Researcher: A tryptophan sits in a loop at the binding site of our target, the putative mRNA interferase YoeB from Pseudomonadota. The binder is an 89-residue minibinder.

The target sequence is: MNLLWTQDAWEEYLYWQKTDKRVVKKINALIKDAARSPFKGLGKPEPLKENLSGWWSRHITGEHRLVYRVQGEDGDRVLTVAQCRYHY

The starting binder is: LKKLVRRFKRIVKAHRKLVKMKDPKAKKRAIASVKKNRVKLHRDVHLRRKAATDPALIAGLDQLLDAIFVLLLAQDQAMVAFEREQAAQ

The two are predicted to dock like this:
Amino acid sequence: MNLLWTQDAWEEYLYWQKTDKRVVKKINALIKDAARSPFKGLGKPEPLKENLSGWWSRHITGEHRLVYRVQGEDGDRVLTVAQCRYHY
Amino acid sequence: LKKLVRRFKRIVKAHRKLVKMKDPKAKKRAIASVKKNRVKLHRDVHLRRKAATDPALIAGLDQLLDAIFVLLLAQDQAMVAFEREQAAQ
């Protein structure tokens, strides 16, 4: 499974690398788990509703969420991270 | 909430204008400006939402957060399209 970051998500990830490495470890664990099992597992994965349908959320810590989407089929899937700071 | 919604509407208007821009230098500056303003607004809305206790205010702030996320996706697509366009020249 390929991993894609929006520019915003990548900048948020870099922010965490400079400010709190414990959050980075949680984000890494969530991404690894989401790559194995997109819709179940760590961080209480929940689908987003309405105009955000197709996107999923997992808890990082406190108010922060990992927002991601898995697209593609037949082993050619892409996991896109759109946000990893703040609540959606 | 009214001030935050007005800020959001201004950012949406600026985004719609930048999508139509032809001048690459002006478009690059507009993309950066819209992103900066959206990121600042997102932080401000998040902090206000965290402190809110009034259910009506919470509902309005949650709707605004949803709209900001939709704008984030649209801006990411516009930025990728702009960068691909520049690389082809």

Modeller: Every structure and binding effect we discuss is inferred by computation, not measured.

Researcher: Does changing the binder from H to L at position 42 make the association less stable?

Modeller: No, predicted stability is about the same. On binder helix 2, histidine rests against target Y86 and hydrogen-bonds to the backbone of target H87. Leucine keeps only the Y86 contact, suggesting that the hydrogen bond is dispensable. The starting design stays.

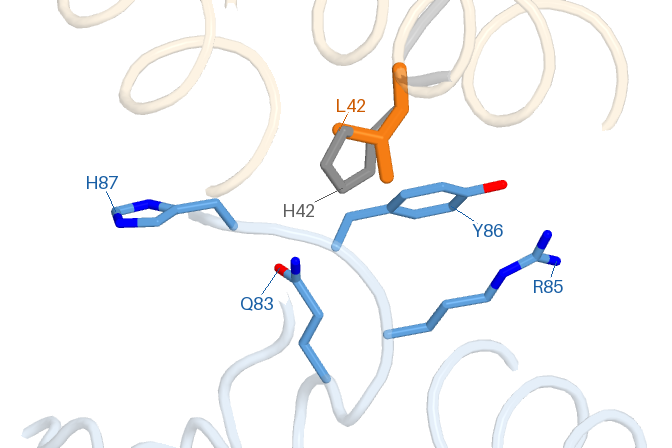
H to L at position 42, with the old side chain gray, the new one orange, and target Q83, R85, Y86 and H87 blue. Each close-up shows one of several predicted models, with close polar atoms joined by dashes; the discussion ignores those that don't recur across predictions.

Researcher: How would R to M at position 38 change engagement with the target?

Modeller: It is predicted to weaken engagement. This helix 2 arginine forms a salt bridge with target D8, whereas the mutant has no reliable placement. Uncharged methionine cannot replace that pairing, which probably explains the loss. Arginine stays.

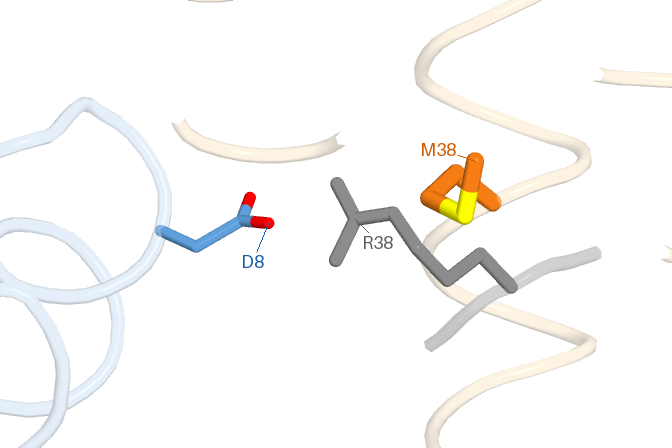
R to M at position 38, beside target D8.

Researcher: How does R to N at position 38, with R to L at position 43, change affinity?

Modeller: Predicted affinity falls, so neither edit is kept. The arginines pair with target D8 and lie against target Y86, respectively, and without them the binder's position is uncertain. Losing the salt bridge could again be responsible, but neither edit is isolated.

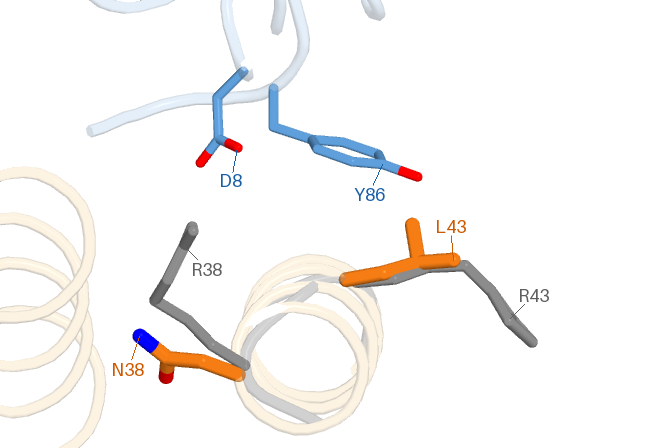
R to N at position 38 and R to L at position 43, overlaid on the earlier pose with target D8 and Y86.

Researcher: The mutant with L to R at position 65 binds about as well as the starting design. True or false?

Modeller: False; it is predicted to bind better and becomes the best design so far. On helix 3, leucine only grazes target H87 and Y88, and arginine finds no lasting partner, so local contacts do not explain the gain. Elsewhere, binder H46 gains a hydrogen bond to target E63, while binder K35 loses its salt bridge to target D8.

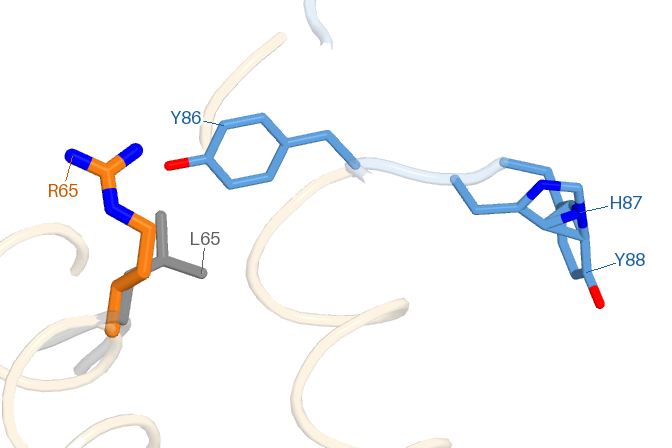
L to R at position 65, with target Y86, H87 and Y88.

Researcher: Does L to F at position 73 destabilize the association?

Modeller: Yes, the modelled association is far less stable. This helix 3 leucine lies against the target's loop tryptophan, W55. With phenylalanine, no dependable binding arrangement emerges, perhaps because the rigid ring fits poorly there. Leucine stays.

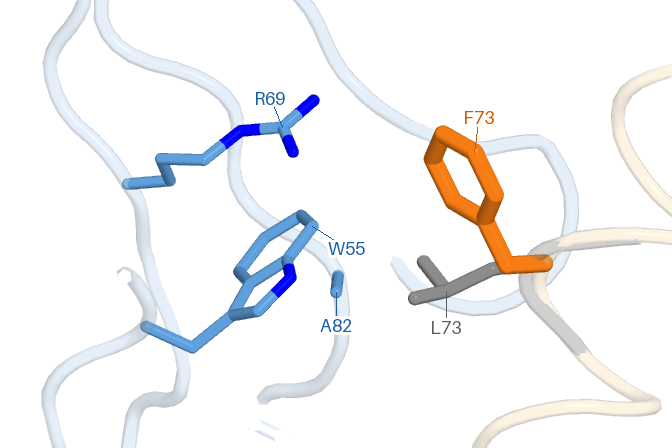
L to F at position 73, with target W55, R69 and A82.

Researcher: What would R to I at position 43 do to engagement?

Modeller: It leaves predicted engagement about the same. In the best design so far, this arginine has no consistent target contact. Isoleucine touches target Y86, while binder K50 stops packing against target E63. These changes may offset each other, and the edit is not carried forward.

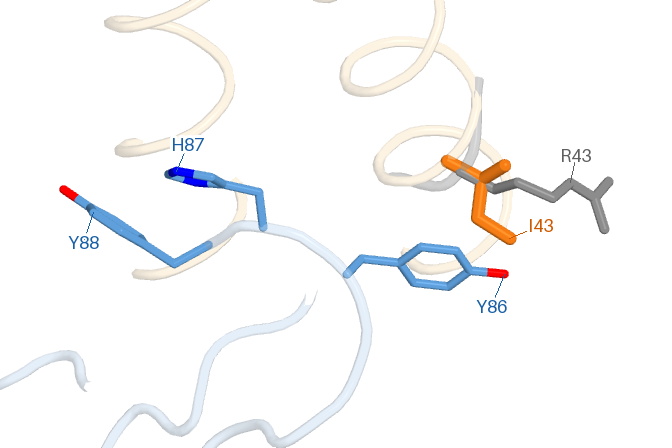
R to I at position 43, with target Y86, H87 and Y88.

Researcher: How does D to R at position 76 change affinity?

Modeller: It lowers predicted affinity sharply. The helix 3 aspartate sits against target T6 and hydrogen-bonds to the backbone of target Q7. The mutant cannot be placed reliably, plausibly because a long, positive side chain cannot stand in for a short hydrogen-bond acceptor. Aspartate stays.

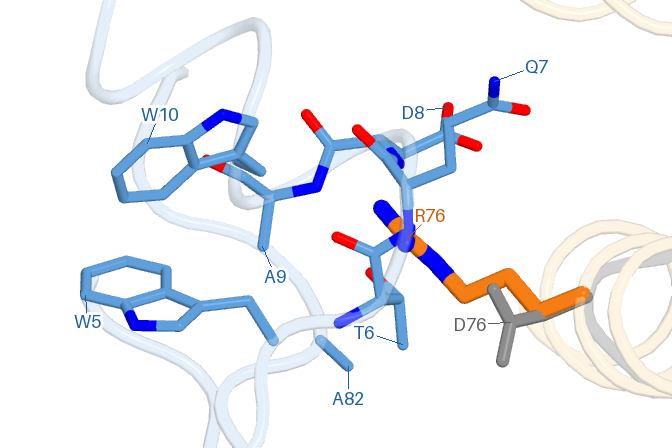
D to R at position 76, overlaid on the earlier pose near target T6, Q7 and D8.

Researcher: Combining R to N at position 38 with L to I at position 73 leaves binding about equal. True or false?

Modeller: False; predicted binding is far worse, and both edits are dropped. The original residues meet target D8 and W55, respectively, while the mutant's contacts are uncertain. Lost charge and altered branching could both contribute.

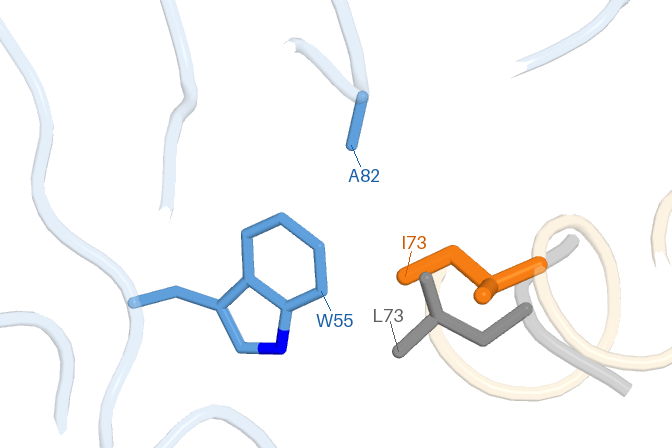
L to I at position 73, with target W55 and A82.

Researcher: Does F to D at position 69 make the complex less stable?

Modeller: Yes, far less stable in the prediction, so the edit is discarded. From helix 3, phenylalanine reaches a hydrophobic patch of target L52, W55, V67 and A82. The mutant has no convincing fit, probably because burying a charge among those side chains is costly.

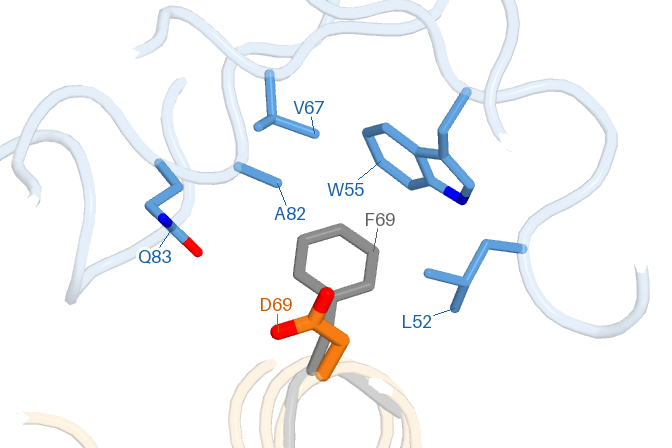
F to D at position 69, overlaid on the earlier pose with target L52, W55, V67 and A82.

Researcher: How would L to F at position 72 affect engagement?

Modeller: It greatly weakens modelled engagement. Leucine on helix 3 nestles against target D8, but the mutant's placement is unresolved. There may be too little room for a ring, and leucine is retained.

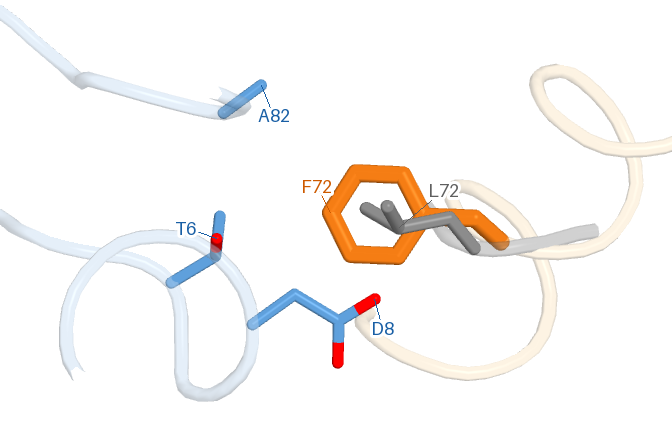
L to F at position 72, with target T6, D8 and A82.

Researcher: What happens to affinity with D to S at position 76 and M to Q at position 79?

Modeller: It is expected to drop, so neither is kept. Serine only brushes target T6 and loses aspartate's hydrogen bond to the target Q7 backbone. Further along helix 3, glutamine hydrogen-bonds to Q7 where methionine packed against it. Packing also disappears between binder K35 and target Q7, and between binder D66 and target L52. The new bond apparently cannot compensate, though either edit could be responsible.

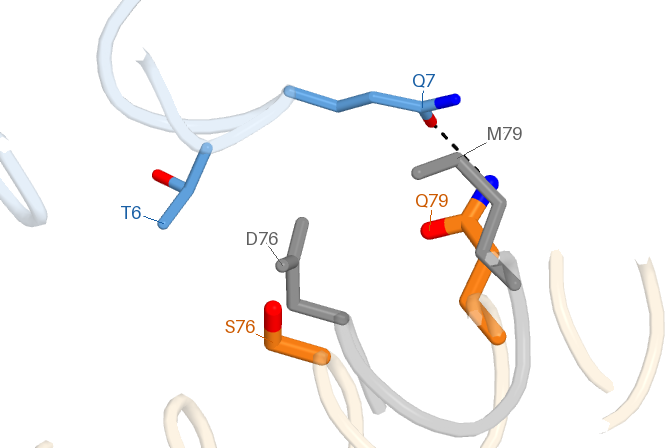
D to S at position 76 and M to Q at position 79, with target T6 and Q7.

Researcher: The mutant with F to N at position 69 roughly matches the best design so far. True or false?

Modeller: False; it is predicted to bind far worse and is set aside. The ring's hydrophobic contacts give way to an uncertain arrangement. Asparagine is neutral, so charge alone seems not to explain the aspartate result. Both are small and polar.

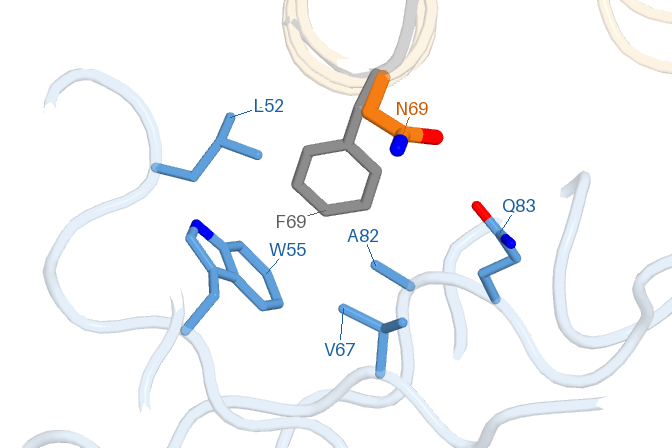
F to N at position 69, overlaid on the earlier pose with target L52, W55, V67 and A82.

Researcher: Does F to L at position 69 make the association less stable?

Modeller: No, the predicted association becomes more stable, making this the best design so far, with binder R65 retained. Leucine keeps contact with target L52, gives up W55, V67 and A82, and reaches target Y88. Binder V70 also settles against target L52. Taken with aspartate and asparagine, this suggests the position needs a hydrophobic side chain, though not necessarily an aromatic one.

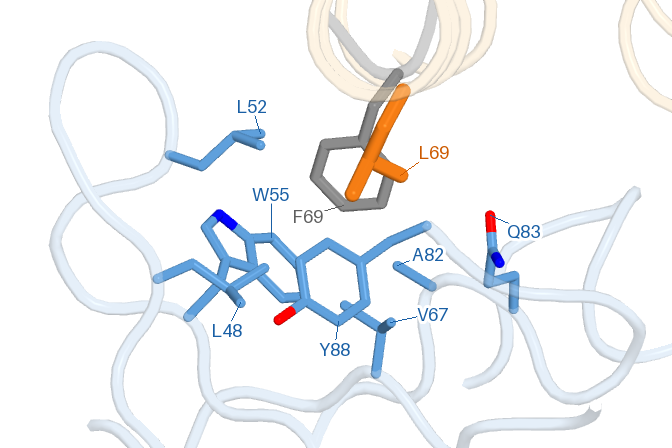
F to L at position 69, with target L52, W55, V67, A82 and Y88.

Researcher: On that background, how would L to F at position 72 change engagement?

Modeller: Again, computed engagement is much weaker. Leucine still touches target D8, and the mutant still lacks a trustworthy fit. Shrinking nearby binder residue 69 apparently does not help accommodate this ring, so leucine stays.

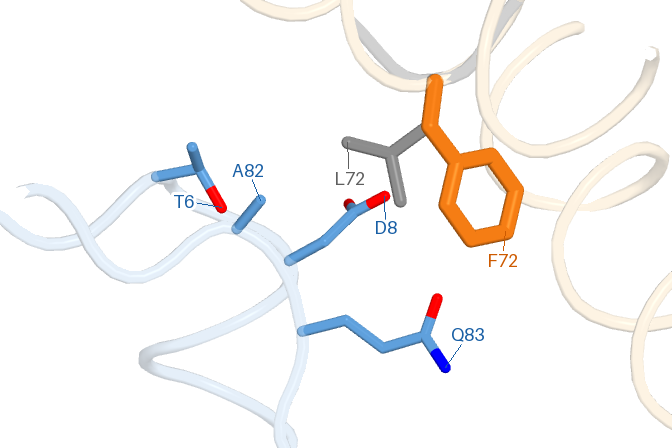
L to F at position 72, with target T6, D8, A82 and Q83.

Researcher: How does K to H at position 35, together with H to K at position 42, change affinity?

Modeller: Predicted affinity rises greatly, and both helix 2 edits enter the best design so far. At 35, lysine has a salt bridge to target E11, plus packing and a hydrogen bond with target Q7. Histidine packs against and hydrogen-bonds to target Q7, D8 and E11. At 42, lysine keeps the target Y86 contact and trades the bond to the target H87 backbone for salt bridges with target D8 and E12.

Binder H46 now touches target H87 and bonds to its backbone, and binder D66 hydrogen-bonds to target Y88. The pair seems to complement the target's acidic helix better, but neither edit can be credited alone.

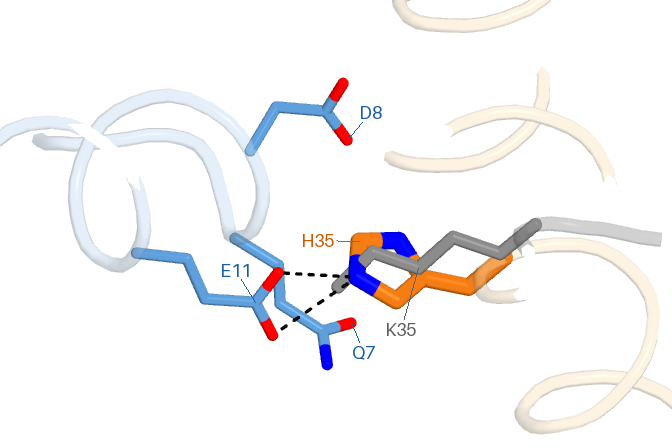
K to H at position 35, with target Q7, D8 and E11.

Researcher: L to V at position 73 leaves binding about equal. True or false?

Modeller: False; modelled binding is worse, so leucine stays. Valine still touches target W55, and binder V70 gains contact with target N51, but binder K50 loses its packing against target E63. The shorter side chain may shift how the binder sits.

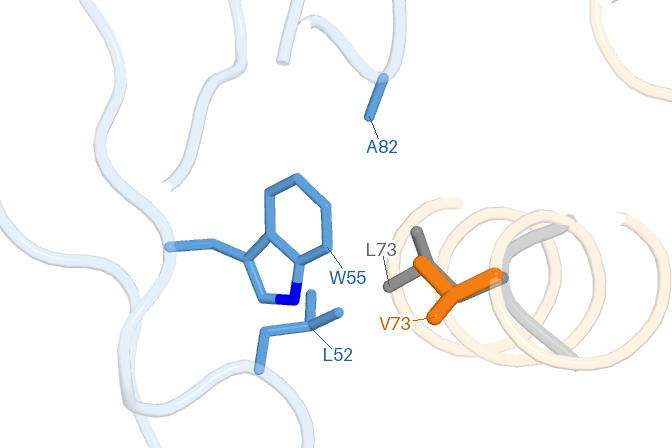
L to V at position 73, with target L52, W55 and A82.

Researcher: Which design is best overall?

Modeller: The binder carrying H35, K42, R65 and L69 is predicted to bind far better than the start, with a confidently modelled interface. Here its R65 hydrogen-bonds to target H87 and rests against target Y88.

Its sequence is: LKKLVRRFKRIVKAHRKLVKMKDPKAKKRAIASVHKNRVKLKRDVHLRRKAATDPALIAGLDQLRDAILVLLLAQDQAMVAFEREQAAQ

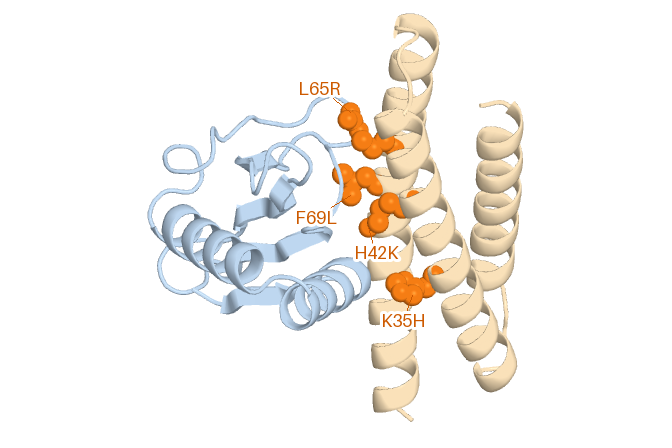
The final complex, with the target pale blue, the binder pale orange and side chains differing from the start as orange spheres.

Researcher: What does this target want from a binder?

Modeller: On binder helix 2, the predictions favor hydrogen-bonding H35 with positive R38 and K42, facing the target's acidic D8, E11 and E12. Binder H46 and K50 supply polar partners for target E63. On helix 3, they favor arginine at 65, leucines at 69, 72 and 73 against target L52, D8 and W55, respectively, and aspartate at 76 beside target T6. They argue against neutral replacements at 38, small polar residues at 69, phenylalanine at 72 or 73, valine at 73 and arginine at 76.